# Nanobody design against ribosomal protein uL24

The nanobody covers a patch of β-strands and adjoining loops on the large ribosomal subunit protein uL24 from Methanobrevibacter. This surface mixes exposed hydrophobic side chains with threonines and acidic residues. All structures and outcomes described here are computed predictions, not measurements.

Target sequence: MSKQPRKQRKALYNAPAHTRGKHLNVTLSKELRADIGKRSLPIRSGDTVRVLRGDFDGHEGKVIDVNYSSYKVTIEEVTLAKPDGTTTFLPVDPSNLMIIDADLDDDRRIKNKGDS

Starting nanobody: QVQLQESGGGLVQAGGSLRLSCAASGSLDRLFSMGWYRQAPGKQRELLASIHKSGGTEYADSVKDRFTISRDNAKNTVYLQINSLKPEDTAVYYCNSLTWDDYGLLTAYWGQGTQVTVSS

Predicted complex (target, then binder):
Amino acid sequence: MSKQPRKQRKALYNAPAHTRGKHLNVTLSKELRADIGKRSLPIRSGDTVRVLRGDFDGHEGKVIDVNYSSYKVTIEEVTLAKPDGTTTFLPVDPSNLMIIDADLDDDRRIKNKGDS
Amino acid sequence: QVQLQESGGGLVQAGGSLRLSCAASGSLDRLFSMGWYRQAPGKQRELLASIHKSGGTEYADSVKDRFTISRDNAKNTVYLQINSLKPEDTAVYYCNSLTWDDYGLLTAYWGQGTQVTVSS
Repeated sequence: MSKQPRKQRKALYNAPAHTRGKHLNVTLSKELRADIGKRSLPIRSGDTVRVLRGDFDGHEGKVIDVNYSSYKVTIEEVTLAKPDGTTTFLPVDPSNLMIIDADLDDDRRIKNKGDS
Repeated sequence: QVQLQESGGGLVQAGGSLRLSCAASGSLDRLFSMGWYRQAPGKQRELLASIHKSGGTEYADSVKDRFTISRDNAKNTVYLQINSLKPEDTAVYYCNSLTWDDYGLLTAYWGQGTQVTVSS
């Protein structure tokens, strides 16, 4: 059983602890799980996702923005036209998404496939 | 609160070009995107182009070959270059922004509109 590092400077800087608590984990596709050995990753802008439920079920598109305050995600072409002609993005709950492509070359995104 | 001020409209001959500008001010820290729309008399307002704060752009199929959206981050200004103009492009052109609200929804703010008139 690995021990977690002690929380340093949490009383002085709440942002580091809040940053870890604000990761929005999203399920990976079967293919990605095989590649990296994880079931989920914190979602980020630029990931390609598949919508799993609702009117956009089956849609695949890139993540435009992740709102960590509301826990919502906006995705290319996942939009609603309002009666006044406004086109807006429908914020999507991360539980309704699956990551199907992600940048895995970023060392900060993947700490270790096994454990460190 | 976001305020938008459009400019650059006017009368232009068919085949001509205009550059529309939309300057944004106010509380911009939660800005998600800015976009351009138009509304011709008797028609519904239609989205033409949008640009996300990170630079991604989207275009309506009807204009993708003639219109270009761009952004000057230093001036918080979005532009729409409209080329090869035709009489059917005559409309009021509107800028909008989408901004995250406290409830996790995107709120739209609109400019006043600028008239573009294309003579044949």

Numbering runs sequentially along each chain, without an antibody scheme. Mutations are always in the binder, and target residues are labelled as such. Each variant is compared with the reference, the best design up to that point.

At the start, binder F32 in CDR1 rests on target I64, D65, T74 and F89. In CDR2, binder H52 and K53 meet target I64 and D65, respectively. In CDR3, binder W100 hydrogen-bonds to target D65, while binder L98 and L106 lie against target T88 and F89. The framework reaches target T86 and T87.

## 1. L28I + G56S

L28I + G56S ranks far lower than the starting design. Neither binder L28 in CDR1 nor G56 in CDR2 holds a steady target contact, yet the variant has no reliable pose. The contacts do not explain the loss, though altered loop shape is possible.

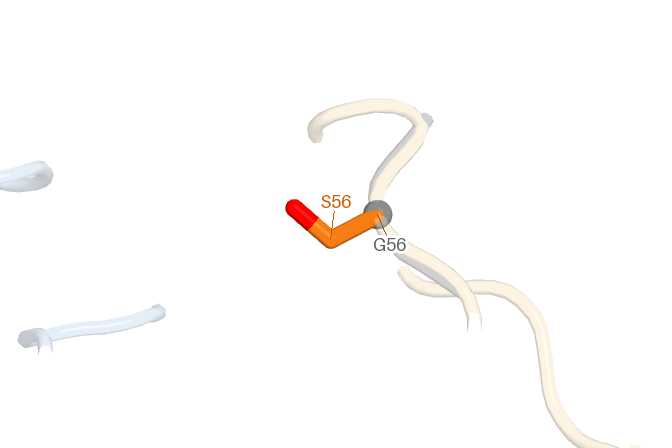
G56S on the reference pose, with the old side chain gray and the new one orange; target residues, blue in these close-ups, are too distant to appear here. In every panel, a dashed line is a polar contact in that particular model; the discussion ignores those that don't recur across predictions.

## 2. R30S + W100R

R30S + W100R is computed to be strongly unfavorable. Binder R30 in CDR1 has no lasting contact, but W100 lies against target N67, T74 and P91 besides bonding to D65. Arginine could pair with that aspartate but lacks the broad indole ring, which may be why no dependable pose emerges.

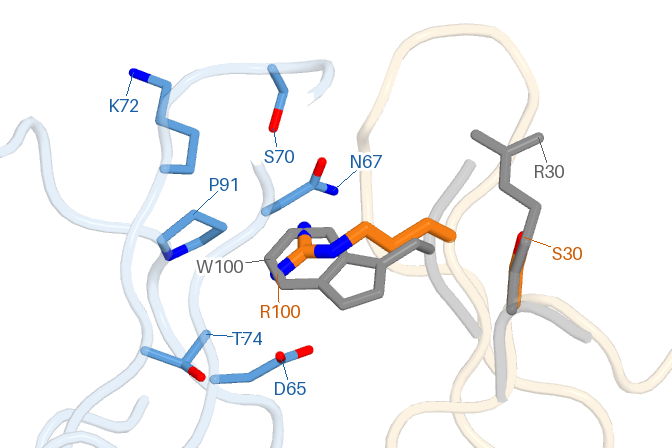
W100R + R30S on the reference pose, with target D65, N67, T74 and P91.

## 3. E58V + W100L + G104Q

This combination, E58V + W100L + G104Q, ranks much lower. Binder E58 in CDR2 only grazes target E76, E77 and F89, and binder G104 in CDR3 brushes target S70, K72 and P91. Leucine at binder position 100 offers less surface and no side-chain hydrogen bond, a plausible contributor to the uncertain placement.

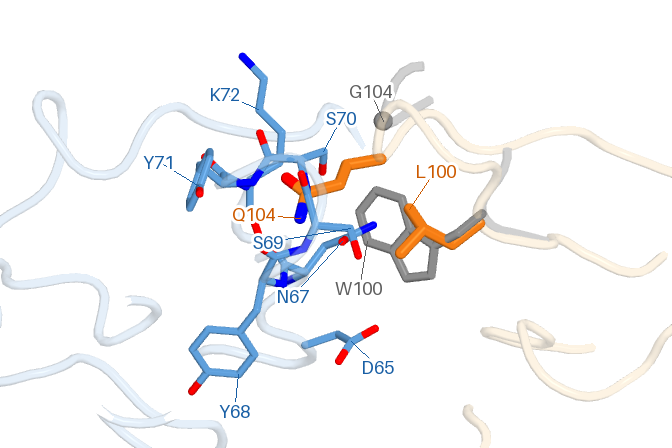
W100L + G104Q on the reference pose, with target D65, N67, S70 and K72.

## 4. F32R + L98N + W100D

F32R + L98N + W100D is computed to be highly unfavorable. The binder adopts a different pose, in which its R32 forms a salt bridge with target D65 in place of the phenylalanine's packing. Binder N98 gives up target T88 and only skims I64 and F89, while binder D100 holds no steady contact. The salt bridge appears to be poor compensation for the lost hydrophobic surface.

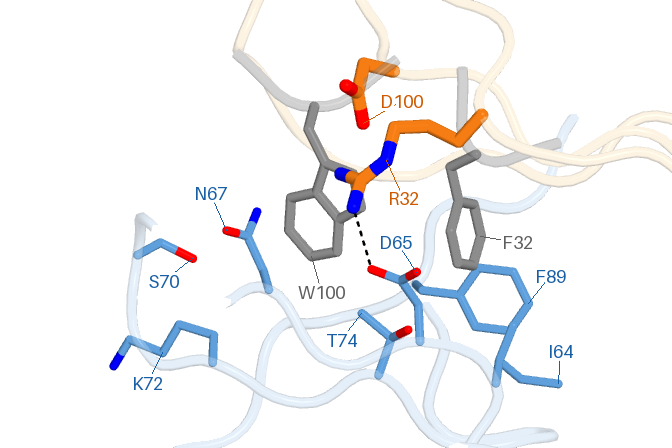
F32R + W100D, with target I64, D65, N67, T74 and F89.

## 5. G104P + L105F

With G104P + L105F, the design ranks far lower. Both CDR3 residues sit at the interface edge, lightly touching target P91, and the variant cannot be placed with confidence. Proline may restrict a bend that glycine allows, although the bulkier phenylalanine could also matter.

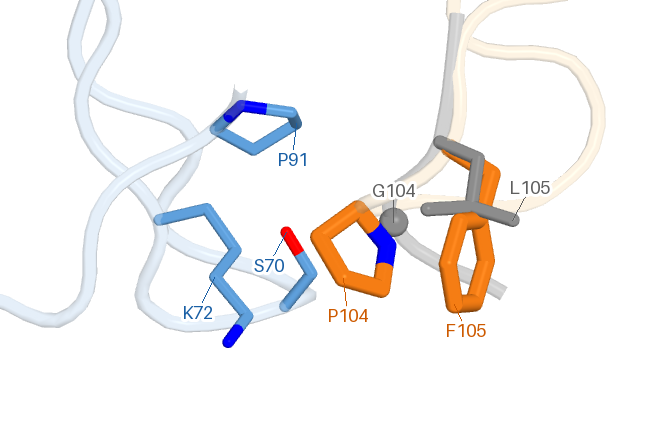
G104P + L105F on the reference pose, with target S70, K72 and P91.

## 6. L28I + F32Y + W100R

L28I + F32Y + W100R also ranks much lower. No trustworthy pose is predicted. The variant changes both binder aromatics that meet target D65 and T74, adding a hydroxyl to one and replacing the other with a flexible cation. Disturbed packing is a reasonable inference, but L28I may contribute too.

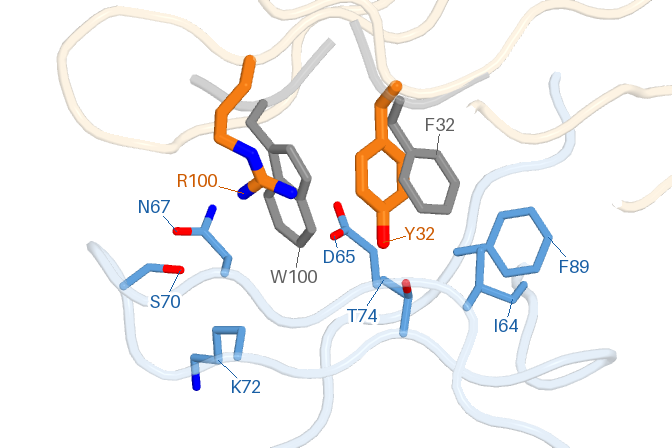
W100R + F32Y on the reference pose, with target I64, D65, N67, T74 and F89.

## 7. L28I + K53R + L105Y

The computed effect of L28I + K53R + L105Y is strongly unfavorable. K53R keeps the positive charge beside target D65, and L105Y enlarges a residue that scarcely reaches target P91. These contacts do not account for the lack of a clear pose. Every variant containing L28I so far has fared badly, but none tests it alone.

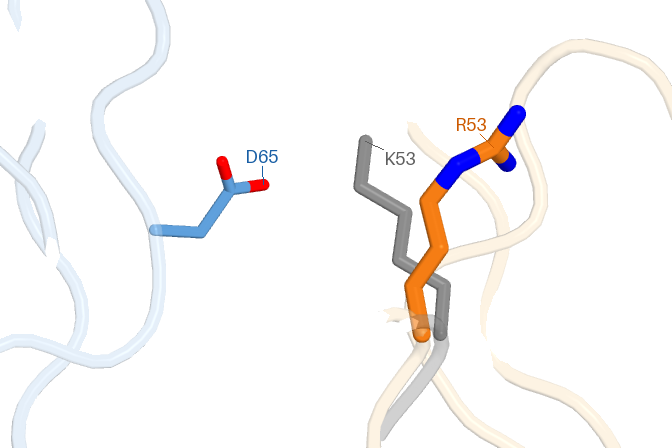
K53R on the reference pose, with target D65.

## 8. F32Y + K53S

F32Y + K53S ranks well below the reference, by a large margin. Serine removes the long, positive side chain that rests on target D65, while tyrosine brings a hydroxyl into the site around target I64 and F89. Either could explain why the pose becomes uncertain.

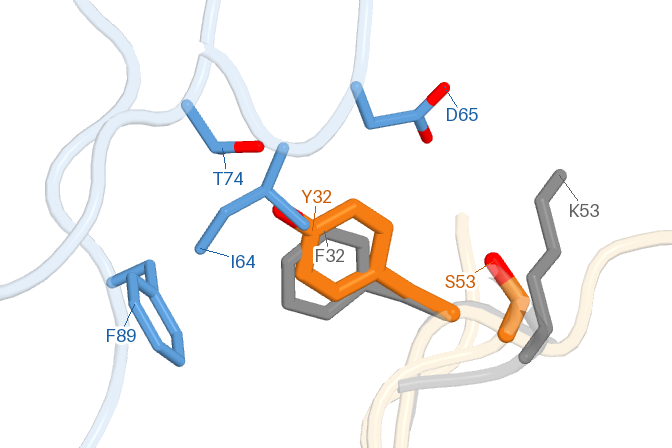
F32Y + K53S on the reference pose, with target I64, D65, T74 and F89.

## 9. F32L + L98T

F32L + L98T is computed to be favorable and becomes the reference. Binder L32 keeps the contacts with target I64, D65, T74 and F89, so an aromatic ring is not required there. Binder T98 leaves target T88 and just reaches F89.

Elsewhere, binder S33 now meets target F89, and framework Q44 and R45 settle against target D84 and T86, respectively. The smaller side chains may let the surfaces sit closer, though neither mutation can be credited alone.

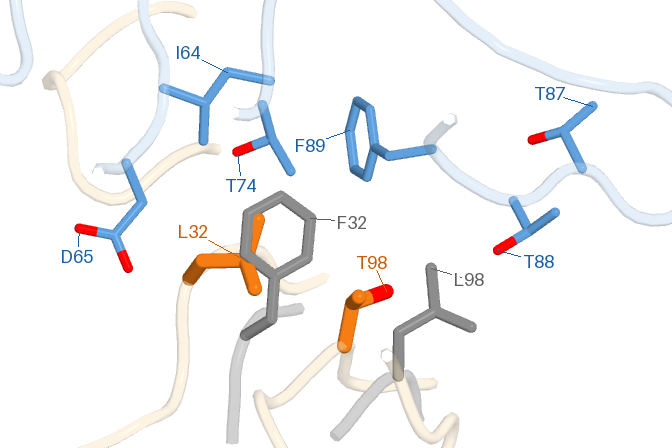
F32L + L98T, with target I64, D65, T74, T88 and F89.

## 10. S33A + S54N + E58G

S33A + S54N + E58G ranks higher and is carried forward as the reference. In CDR1, binder A33 keeps the contact with target F89 using a nonpolar methyl group. In CDR2, where serine rested on target I64, binder N54 lies against target V63 and I64 and hydrogen-bonds to the V63 backbone and to E76.

E58G removes a negative charge near target E76 and E77, and binder H52 gains a hydrogen bond to target E76. A better polar match to this acidic edge probably helps, but the three effects are not separated.

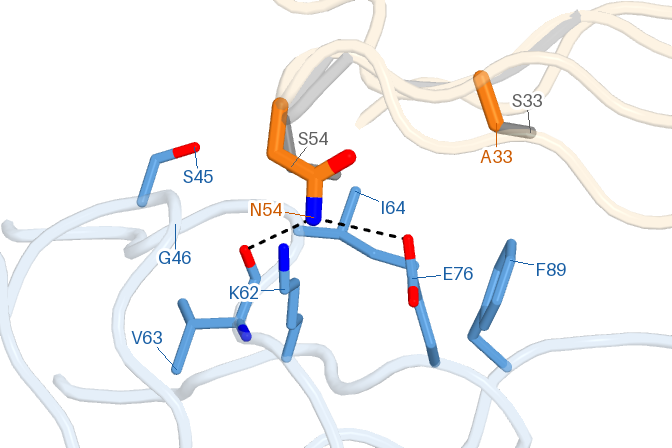
S54N + S33A, with the old binder laid onto the new pose beside target V63, I64, E76 and F89.

## 11. L32H + G58E + T98L

L32H + G58E + T98L ranks about level with the reference, which stays in place. Binder H32 keeps the leucine's contacts with target I64, D65 and F89 and adds a hydrogen bond to target T74. Binder L98 and H52 now press on target F89, while binder A33 loses it.

Binder E58 brings negative charge back near target E77, and binder H52 loses its hold on target E76. Gains and losses may cancel; in any case, the glutamate is tolerated in this combination.

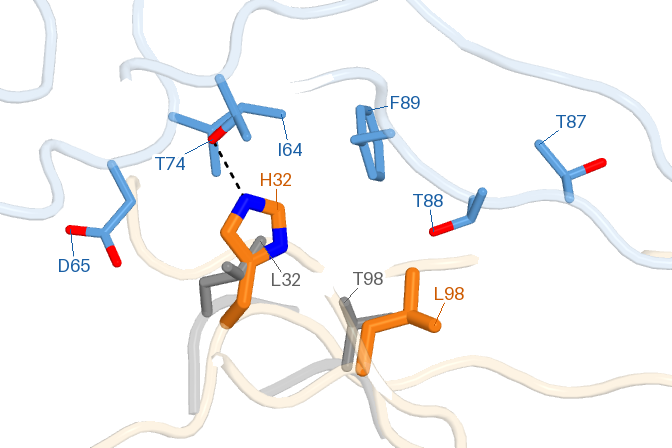
L32H + T98L, with target I64, D65, T74, T88 and F89.

## 12. Y103S + G104D + L106D

Y103S + G104D + L106D in CDR3 is computed to be very unfavorable. Binder Y103 has no steady partner and G104 only grazes target N67 and S70, but binder L106 covers target F89 and P91. A carboxylate is costly to bury against those nonpolar rings, which may explain the absence of a reliable pose.

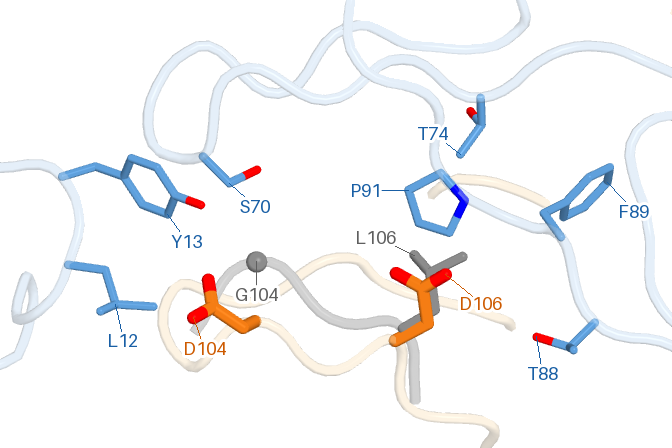
L106D + G104D on the reference pose, with target S70, T88, F89 and P91.

## 13. L32E + Y103E

The L32E + Y103E variant ranks far lower. Its placement is uncertain. Binder Y103 makes no regular contact, so suspicion falls on L32E, which would put a negative charge beside target D65 and against the hydrophobic I64 and F89.

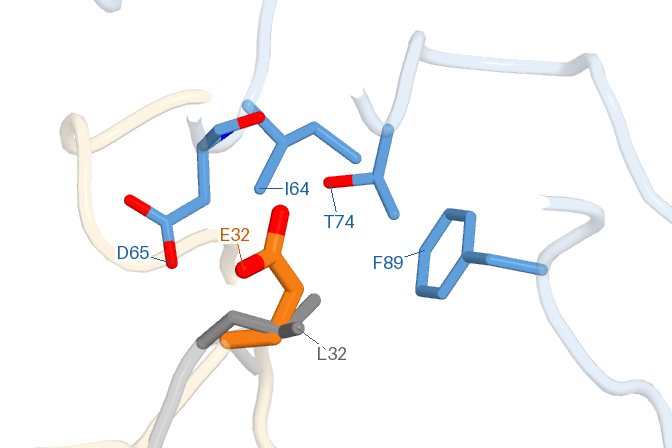
L32E on the reference pose, with target I64, D65, T74 and F89.

## 14. W100L + D102Q

W100L + D102Q is computed to be strongly unfavorable. Binder D102 in CDR3 has no stable target contact, whereas W100 bonds to target D65 and spans N67, K72, T74 and P91. The pose is again unresolved, consistent with leucine being unable to do both jobs.

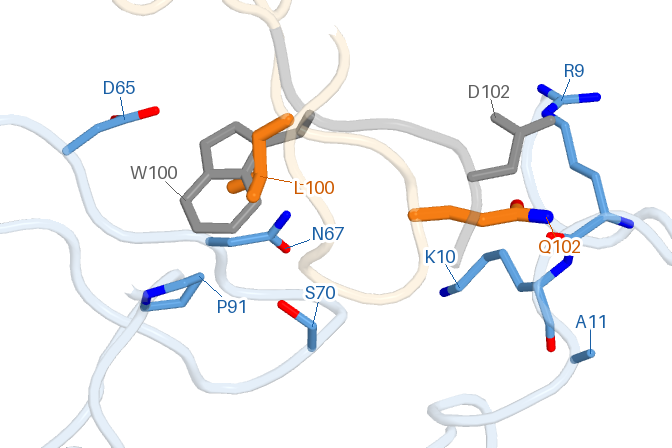
W100L + D102Q on the reference pose, with target D65, N67, S70 and P91.

## 15. W100Y + L106K

For W100Y + L106K, the ranking is much lower. Tyrosine remains aromatic, but it is smaller than tryptophan and positions its hydrogen-bond donor differently. Lysine brings charge to the contact with target F89 and P91. No convincing pose results, and either change could be responsible.

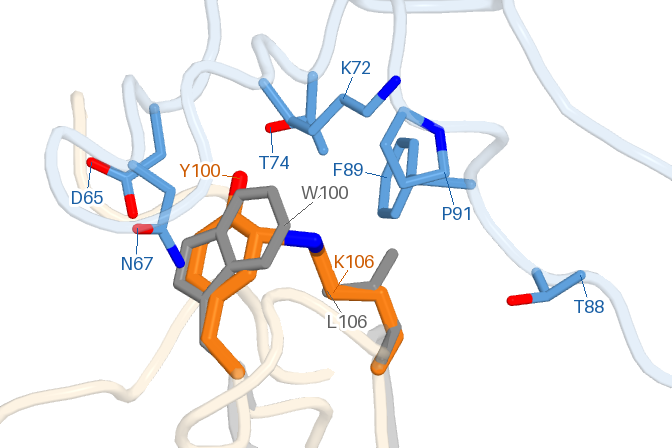
W100Y + L106K on the reference pose, with target D65, N67, T74, F89 and P91.

## 16. G104S + L106F

G104S + L106F ranks far below the reference. Phenylalanine keeps the contact with target F89 and P91 hydrophobic in principle, yet the binder cannot be confidently placed. The ring may fit poorly, or CDR3 may depend on the flexibility of its G104.

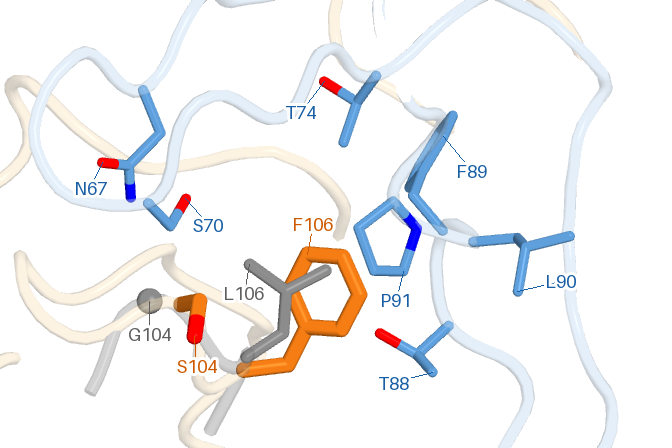
L106F + G104S, with target N67, S70, F89 and P91.

## 17. A33R + N54Q + T57I

A33R + N54Q + T57I is computed to be highly unfavorable. Arginine may crowd target F89, and the longer glutamine may miss the hydrogen bonds to target V63 and E76. Binder T57 in CDR2 has only a glancing contact with target E76. Without a dependable pose, these explanations remain tentative.

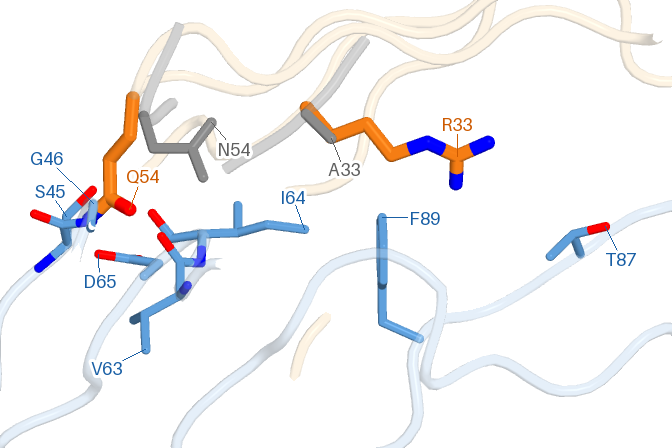
N54Q + A33R on the reference pose, with target V63, I64, D65 and F89.

## The final design

The best design overall is variant 10, carrying F32L + S33A + S54N + E58G + L98T. It ranks higher than the start, and its interface is predicted with confidence.

Final nanobody: QVQLQESGGGLVQAGGSLRLSCAASGSLDRLLAMGWYRQAPGKQRELLASIHKNGGTGYADSVKDRFTISRDNAKNTVYLQINSLKPEDTAVYYCNSTTWDDYGLLTAYWGQGTQVTVSS

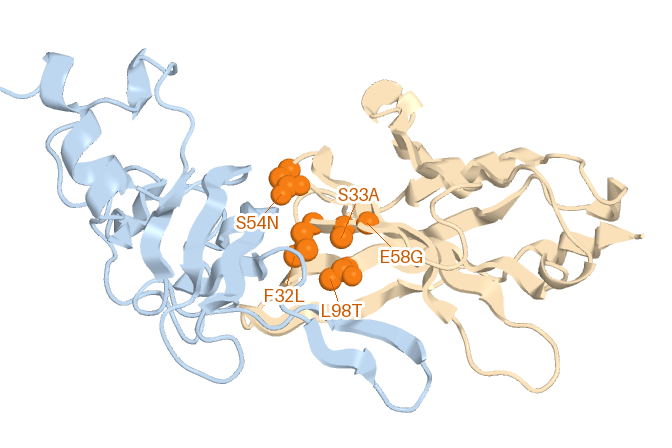
The final complex, with the target pale blue, the binder pale orange and the side chains that differ from the start as orange spheres.

## What this target wants

The predictions favor compact, uncharged side chains over target I64 and F89. Leucine suits binder position 32, with histidine tolerated in one combination, alongside a small residue at 33 and leucine at 106.

They also favor tryptophan at binder position 100, bonding to target D65 and covering N67, K72, T74 and P91. Every variant replacing it ranks far lower, although each carries other mutations too.

Along the acidic edge, the favored design uses hydrogen-bond donors and a positive charge: binder H52 and N54 bond to target E76, N54 also reaches the target V63 backbone, and binder K53 forms a salt bridge with target D65. Framework Y37, Q44, R45 and W110 complete the interface along target P83, D84, T86 and T87.

The predictions argue against charge at binder positions 32 and 106, bulk at 33, and replacing W100 or G104. These cautions all come from combined mutations, so they are firmer for the combinations than for any single position.